# Side-chain changes in a minibinder for 3-oxoacyl-ACP reductase

The starting design is a 77-residue minibinder that rests two helices and a strand against 3-oxoacyl-ACP reductase from Pseudomonadota. All structures and outcomes here are computed by a structural model, and although plausible, they are experimentally unverified.

Target sequence: MVGSTGNPGQSNYCAAKAGVIGFSKALAKEVASRGITVNVVAPGFIATDMTDVLTDEQKAGILSNVPAGHLGEAKDIAKAVAFLASGDASYITGTTLHVNGGLYMS

Starting design: SSSEDEELMRKLLKLNRLMNEFVLRIIRGEEEDEEEEEEIREMRRRIIELVHEIVDKFPGVKVIILIVPEYEELPQQ

Structure prediction before any mutation:
């Protein structure tokens, strides 16, 4: 049960995530003059060995919140990271790239 | 090269631990007071300092990417 501290589950995580994202923007400003970029990648539900042990019913529950209709894969995250690390992204800093099949917007 | 990679990995792991501690302190900070705010500021300073150490020691590092999942864990049961 949620204690007197409010909502310890997703509410606390949302606050912590916002804090980390805010900090990443400060860090980006701190090191930008050195030609260093700082960005956040925010994965949604990604297939892993742990999701492989879930029943079909459990996976369907997860996917009901994912407009794309399927779990992401490790390669989806890897491609986003590779782009942000590439020279093509050298003017991109202090941002958050959501790689989540539409989960975040709902 | 292997030795340098291991040192960089250790520093990146330390950075990850400090970021996790920072997040946990924010979560536990139910009652914000001046002592709590000062500790959070000091944790931020330590993180920034470590980043400067990494980029000074490893001049090839041009990109820092943080992974911050949309959810804390798999969907709640």
């Amino acid at each position: 049960m949620v204690g007197s501290t409010g909502n310890p589950g997703q509410s606390n995580y949302c606050a912590a995530k916002a804090g980390v994202i805010g900090f990443s923007k400060a860090l980006a400003k701190e090191v930008a003059s050195r030609g260093i970029t700082v960005n956040v990648v925010a994965p949604g539900f990604i297939a892993t060995d742990m999701t492989d042990v879930l029943t079909d019913e459990q996976k369907a529950g997860i996917l009901s919140n994912v407009p794309a209709g399927h779990l992401g894969e490790a390669k989806d995250i890897a491609k986003a990271v590779a782009f942000l690390a590439s020279g093509d992204a050298s003017y991109i800093t202090g941002t958050t790239l959501h790689v989540n099949g539409g989960l975040y917007m709902s | 090269s292997s030795s340098e990679d291991e040192e960089l990995m250790r520093k990146l792991l330390k950075l990850n631990r400090l970021m996790n501690e920072f997040v946990l302190r924010i979560i536990r900070g139910e009652e914000e007071d001046e002592e709590e705010e000062e500790e959070i500021r000091e944790m931020r300073r330590r993180i920034i300092e470590l980043v400067h150490e990494i980029v000074d020691k490893f001049p090839g590092v041009k990109v820092i990417i943080l992974i911050v999942p949309e959810y804390e864990e798999l969907p709640q049961q």

The binder's helices cover the target helix carrying Ala16, Val20, Phe23 and Leu27. Its strand forms backbone hydrogen bonds with target Thr37, Asn39 and Val41, and the following loop lies near target Tyr13 and Pro43. Each round modifies the best design so far and is compared with it.

## Round 1: Y71F and P75L

With Y71F and P75L, predicted binding is about the same, and neither change is kept. The binder shifts, and its ring at 71 leaves target Gly44 and Phe45 to graze Met50 and Thr51. Position 75 finds no lasting partner as either proline or leucine.

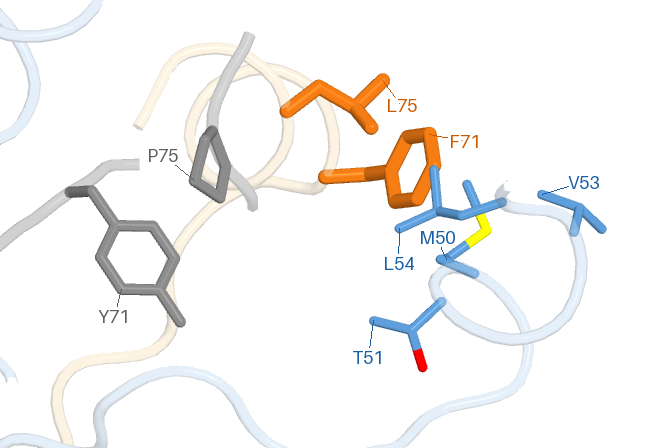
Y71F and P75L near target Met50, Thr51, Val53 and Leu54, with the old binder overlaid on the new pose, old side chains gray, new ones orange and target residues blue. These views use one predicted model apiece and draw its polar contacts as dashes; a bond that most other predictions lack is treated as absent in the text.

## Round 2: K62R and L74I

K62R and L74I leave expected affinity essentially level and are set aside. Binder residue 62 bonds to target Thr37 through its backbone, which arginine does as readily as lysine. Ile74 gains a contact with target Phe45, without evident benefit.

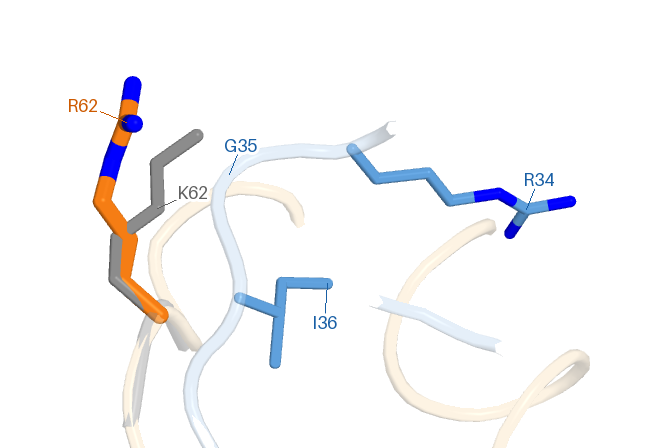
K62R beside target Arg34, Gly35 and Ile36.

## Round 3: V55I and E70L

The design with V55I and E70L is expected to be a stronger binder and is carried forward. In the second helix, the larger Ile55 retains target Arg34 and Ile36 and also reaches Val31. The binder's loop gives up Glu70's salt bridge to target Lys17 and hydrogen bonds to His98 and Asn100, while Leu70 settles against target Tyr13, Lys17, Val20 and Ala42. Burying a carboxylate is costly, so nonpolar contact may be the better bargain, though either change could account for the gain.

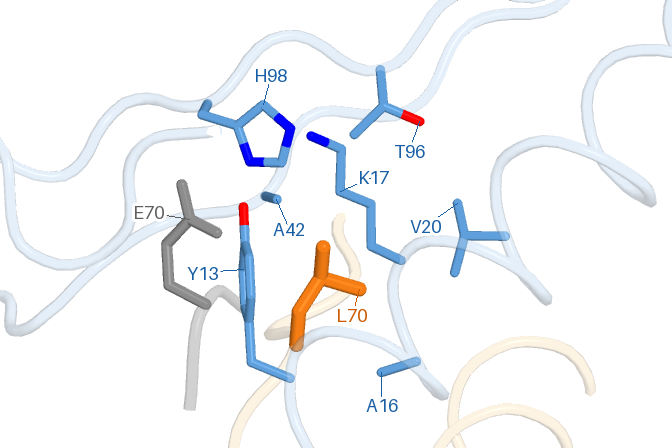
E70L among target Tyr13, Ala16, Lys17, Val20, Ala42, Thr96 and His98.

## Round 4: R44Y and D56E

R44Y and D56E give what is expected to be a much weaker binder, and both are dropped. In the second helix, residue 44 still meets target Phe23, and residue 56 keeps its salt bridge to target Arg34. Some contacts move elsewhere, including the loss of binder Met19 against target Val20, but they do not clearly explain so large a decline.

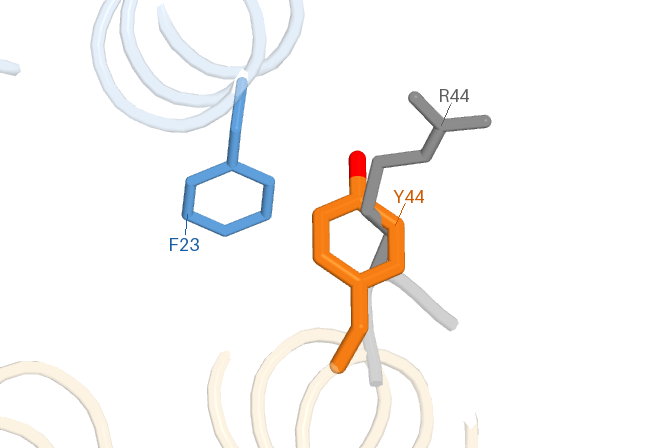
R44Y beside target Phe23.

## Round 5: I67V

I67V alone weakens predicted binding and is not retained. Valine still touches target Pro43 from the binder's strand, but binder Pro69 loses that same partner and Tyr71 loses target Phe45. Isoleucine's extra carbon may help seat the following loop.

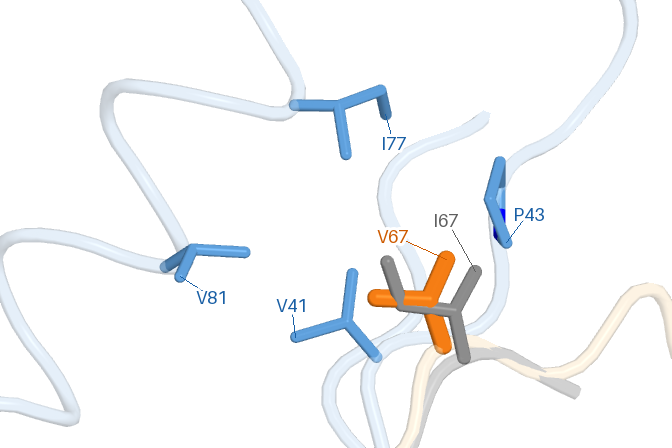
I67V among target Val41, Pro43, Ile77 and Val81.

## Round 6: V61A and L74A

Expected affinity falls sharply with V61A and L74A, which are discarded. The model can no longer place the binder reliably. Binder Val61 only brushed target Ile36, and Leu74 had no persistent partner, so direct contacts explain little. The larger side chains may support the binder's own fold.

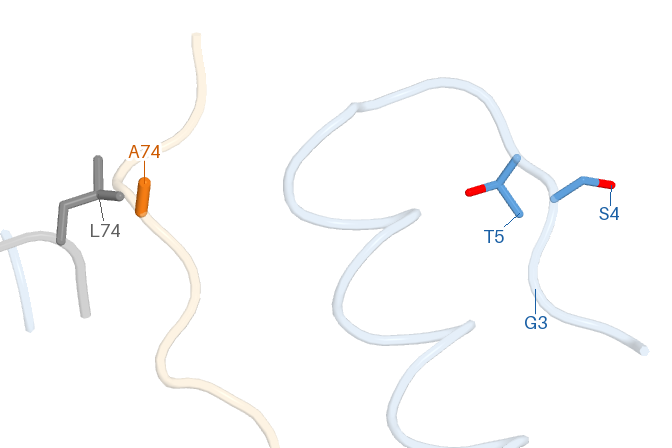
L74A near target Gly3, Ser4 and Thr5.

## Round 7: F22Y and I67F

Combining F22Y and I67F is expected to make a weaker binder, so the pair is dropped. In the first helix, Tyr22 only skims target Phe23, which Phe22 lay against. Phe67 trades target Pro43 for Val41 and Val81, and the binder shifts. Either the added hydroxyl or the bulkier strand residue could disturb this nonpolar fit.

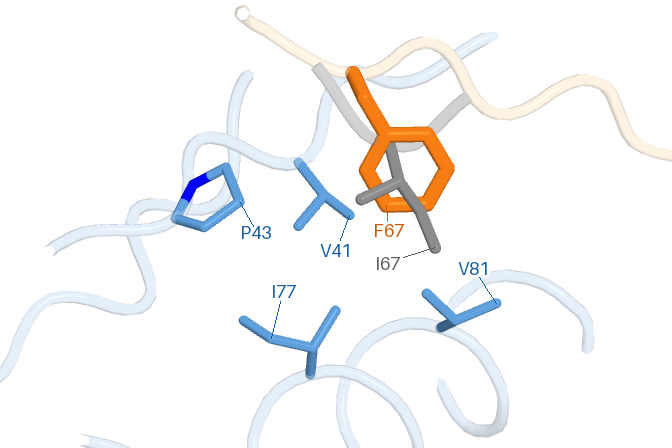
I67F among target Val41, Pro43, Ile77 and Val81.

## Round 8: I27L and L70P

I27L and L70P are predicted to weaken binding greatly and are not kept. Binder residue 27 stays against target Ala16, but Pro70 meets only target Pro43, abandoning the Tyr13, Lys17, Val20 and Ala42 that leucine covered. Proline's short reach and constrained backbone make it the likelier cause.

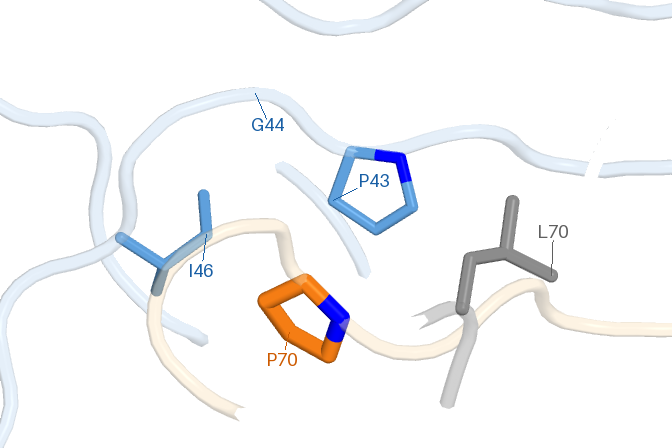
L70P near target Pro43, Gly44 and Ile46, with the old binder overlaid on the new pose.

## Round 9: V23G and P69V

With V23G and P69V, the design is expected to be a stronger binder and becomes the best design so far. Both positions lose contact: Gly23 scarcely reaches target Val20, and Val69 lacks proline's contact with target Pro43. However, binder Phe22, Ile26 and Ile27 gain target Val20, Gly19 and Tyr13, respectively. Removing a side chain may let the helices approach, while replacing proline may relax the loop.

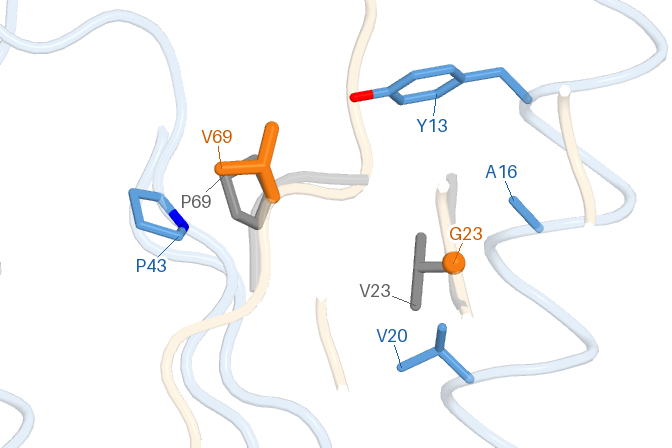
V23G and P69V with target Tyr13, Ala16, Val20 and Pro43.

## Round 10: P75I

P75I improves predicted binding and is kept. Neither residue holds a stable target contact from the binder's third helix, so the effect appears indirect. Replacing proline may let this segment rearrange, consistent with a new backbone hydrogen bond from binder Leu70 to target Tyr13.

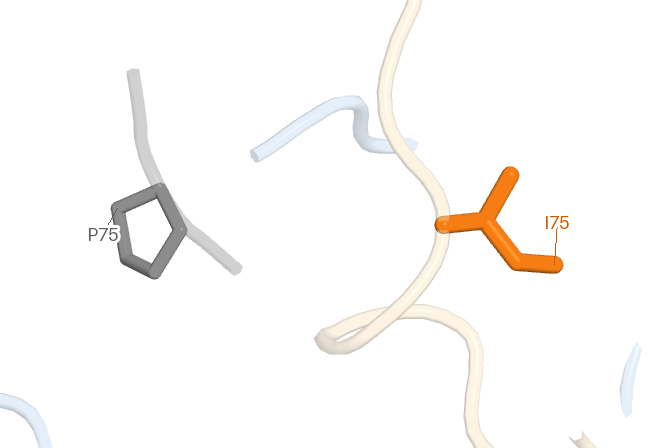
P75I, with the old binder overlaid on the new pose and no target residue near enough to draw.

## Round 11: V63I and I64Q

A far weaker binder is expected from V63I and I64Q, and both are rejected. Binder Val63 sat against target Ala85, while Ile64 covered target Ile36 and Val38 and bonded to the backbone of Thr37 and Asn39. No dependable placement remains. Polar glutamine probably suits this nonpolar patch poorly, although crowding at 63 may contribute.

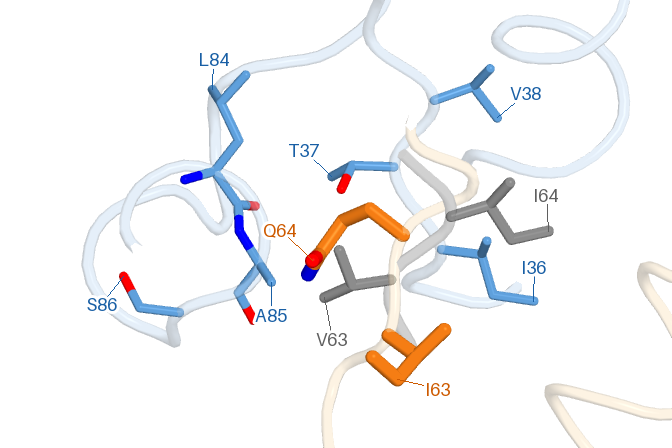
V63I and I64Q among target Ile36, Thr37, Val38, Leu84, Ala85 and Ser86.

## Round 12: I67F and E72D

I67F with E72D lowers expected affinity and is not carried forward. Phe67 keeps target Val81 but again exchanges Pro43 for Val41, and the shorter Asp72 loses target Tyr13. Binder Leu70 also loses target Val20, Ile21 and its bond to Tyr13. The ring may displace the loop, but it is never tested alone.

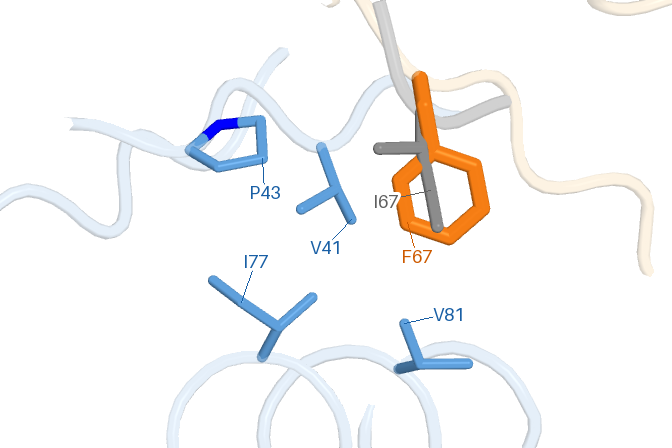
I67F beside target Val41, Pro43, Ile77 and Val81.

## Round 13: I47V and Y71L

The I47V and Y71L variant is expected to be a much weaker binder and is dropped. Binder residue 47 remains against target Phe23. Tyr71, however, had contacted target Tyr104 and hydrogen-bonded to His98 and Tyr13. Leu71 touches target Tyr13, Gly44 and Phe45 without those bonds, suggesting that nonpolar bulk is now insufficient here.

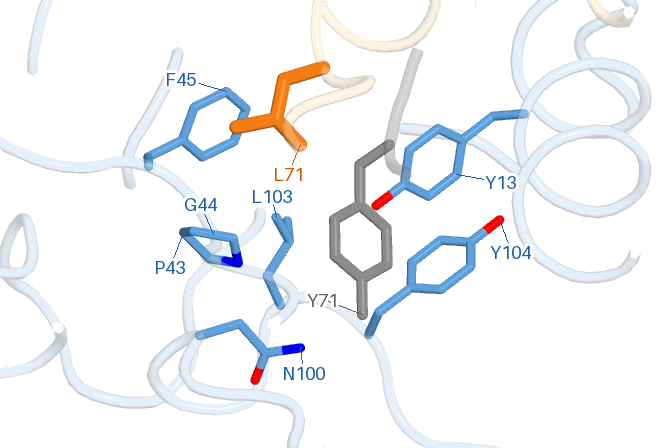
Y71L among target Tyr13, Pro43, Gly44, Phe45, Asn100, Leu103 and Tyr104.

## Round 14: Y71Q and Q76H

Predicted binding drops steeply with Y71Q and Q76H, and neither is retained. Gln71 loses tyrosine's contacts and merely grazes target Gly44 and Phe45, while binder residue 76 has no regular partner before or after. Polarity alone seems no substitute for tyrosine. Round 1 tolerated phenylalanine, but in an earlier design whose Tyr71 lacked the bond to target His98.

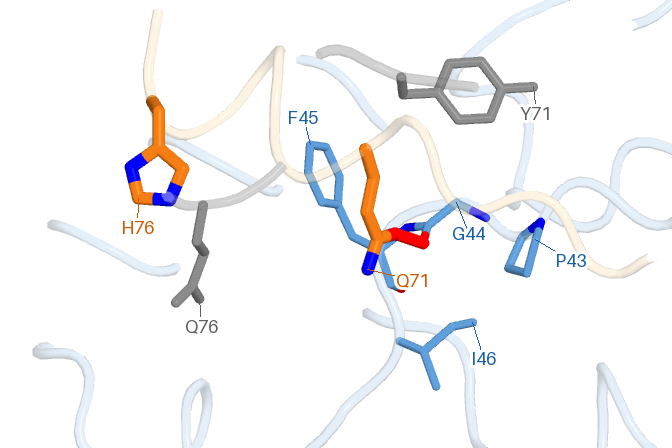
Y71Q and Q76H near target Pro43, Gly44, Phe45 and Ile46, with the old binder overlaid on the new pose.

## Round 15: I48R and Q76L

I48R and Q76L yield what is expected to be a stronger binder, and both are adopted. Where binder Ile48 touched target Phe23, Arg48 lies along target Leu27 and forms a salt bridge with Glu30, using both its hydrocarbon stem and its charged tip. Leu76 gains a contact with target Tyr13 that glutamine lacked. Either could supply the improvement.

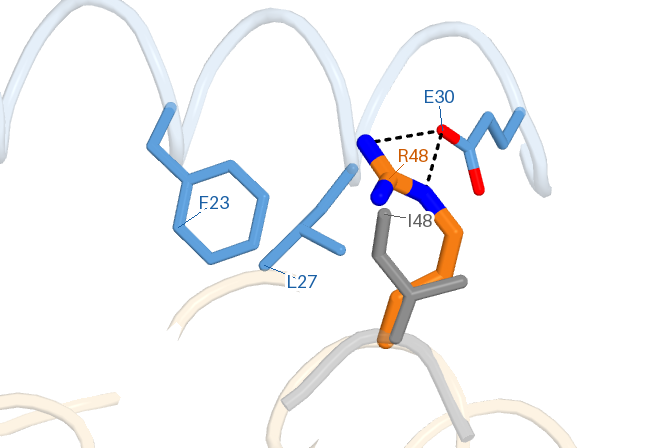
I48R beside target Phe23, Leu27 and Glu30.

## Round 16: F22L and V68T

With F22L and V68T, the design is expected to be a far weaker binder, so both are discarded. Binder Phe22 spanned target Gly19, Val20 and Phe23, whereas leucine reaches only Phe23. Thr68 loses valine's contacts with target Val20 and Val40 and the backbone bond to Val41, and the binder shifts. A smaller helix residue and a more polar strand residue plausibly uncover the same nonpolar surface.

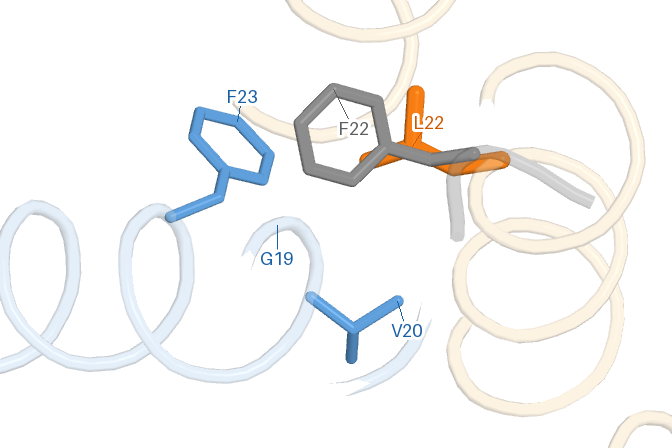
F22L beside target Gly19, Val20 and Phe23.

## Round 17: R44Y and L66R

R44Y and L66R greatly reduce expected affinity and are not kept. Binder Arg44 lay against target Phe23, and Leu66 made backbone bonds to target Asn39 and Val41; now the binder's position is uncertain. Burying a charge on the strand could be disruptive, but R44Y also accompanies the decline in round 4.

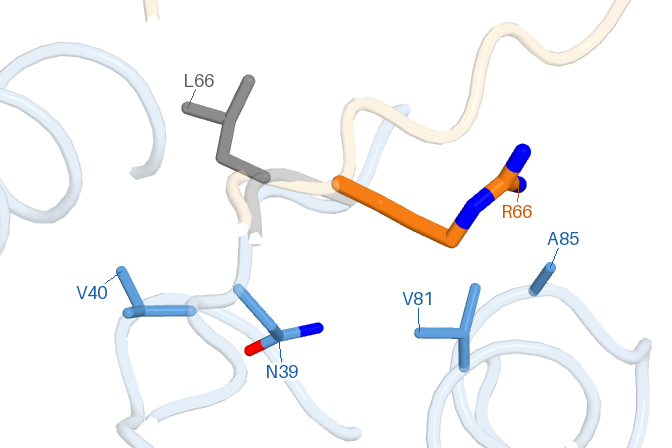
L66R near target Asn39, Val40, Val81 and Ala85.

## The final design

The best design overall comes from round 15 and carries V23G, I48R, V55I, P69V, E70L, P75I and Q76L. It is expected to be a much stronger binder than the start, and its interface is modelled with confidence.

Final design: SSSEDEELMRKLLKLNRLMNEFGLRIIRGEEEDEEEEEEIREMRRRIRELVHEIIDKFPGVKVIILIVVLYEELILQ

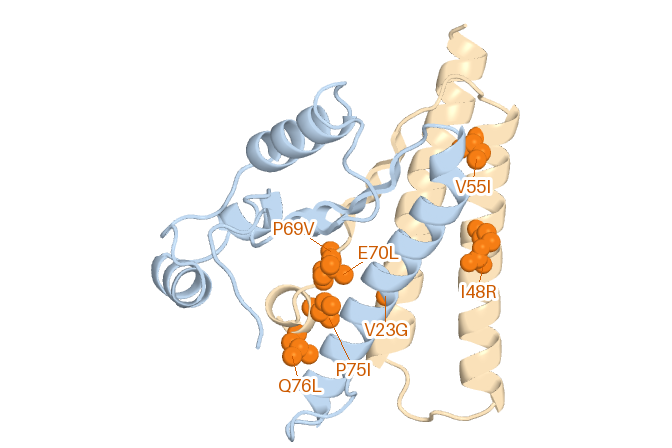
The final complex, with the target pale blue, the binder pale orange and side chains differing from the start as orange spheres.

## What the target wants from a binder

The predictions favor a binder strand paired with target Thr37, Asn39 and Val41, with aliphatic side chains from 63 to 68. Isoleucine is preferred at 67, the clearest side-chain lesson because valine was tested alone.

On the binder's helices, they favor Phe22 over target Val20 and Phe23, room for glycine at 23, and Ile55 against target Val31 and Ile36. Polar partners suit the charged edge, with binder Arg48 and His52 meeting target Glu30, and binder Asp56 meeting target Arg34.

Beyond the strand, they favor binder Leu70 against target Lys17, Val20 and Ala42, and binder Tyr71, which in the final design hydrogen-bonds to target Ala42, His98 and Asn100. Binder Ile75 and Leu76 add nonpolar cover for target Tyr13.

The predictions discourage polar or charged substitutions in the binder's strand, phenylalanine at 67, proline at 70 or 75, tyrosine at 44, nonaromatic residues at 71, and trimming 61 and 74 together. Most of these preferences come from paired changes, so individual contributions remain uncertain.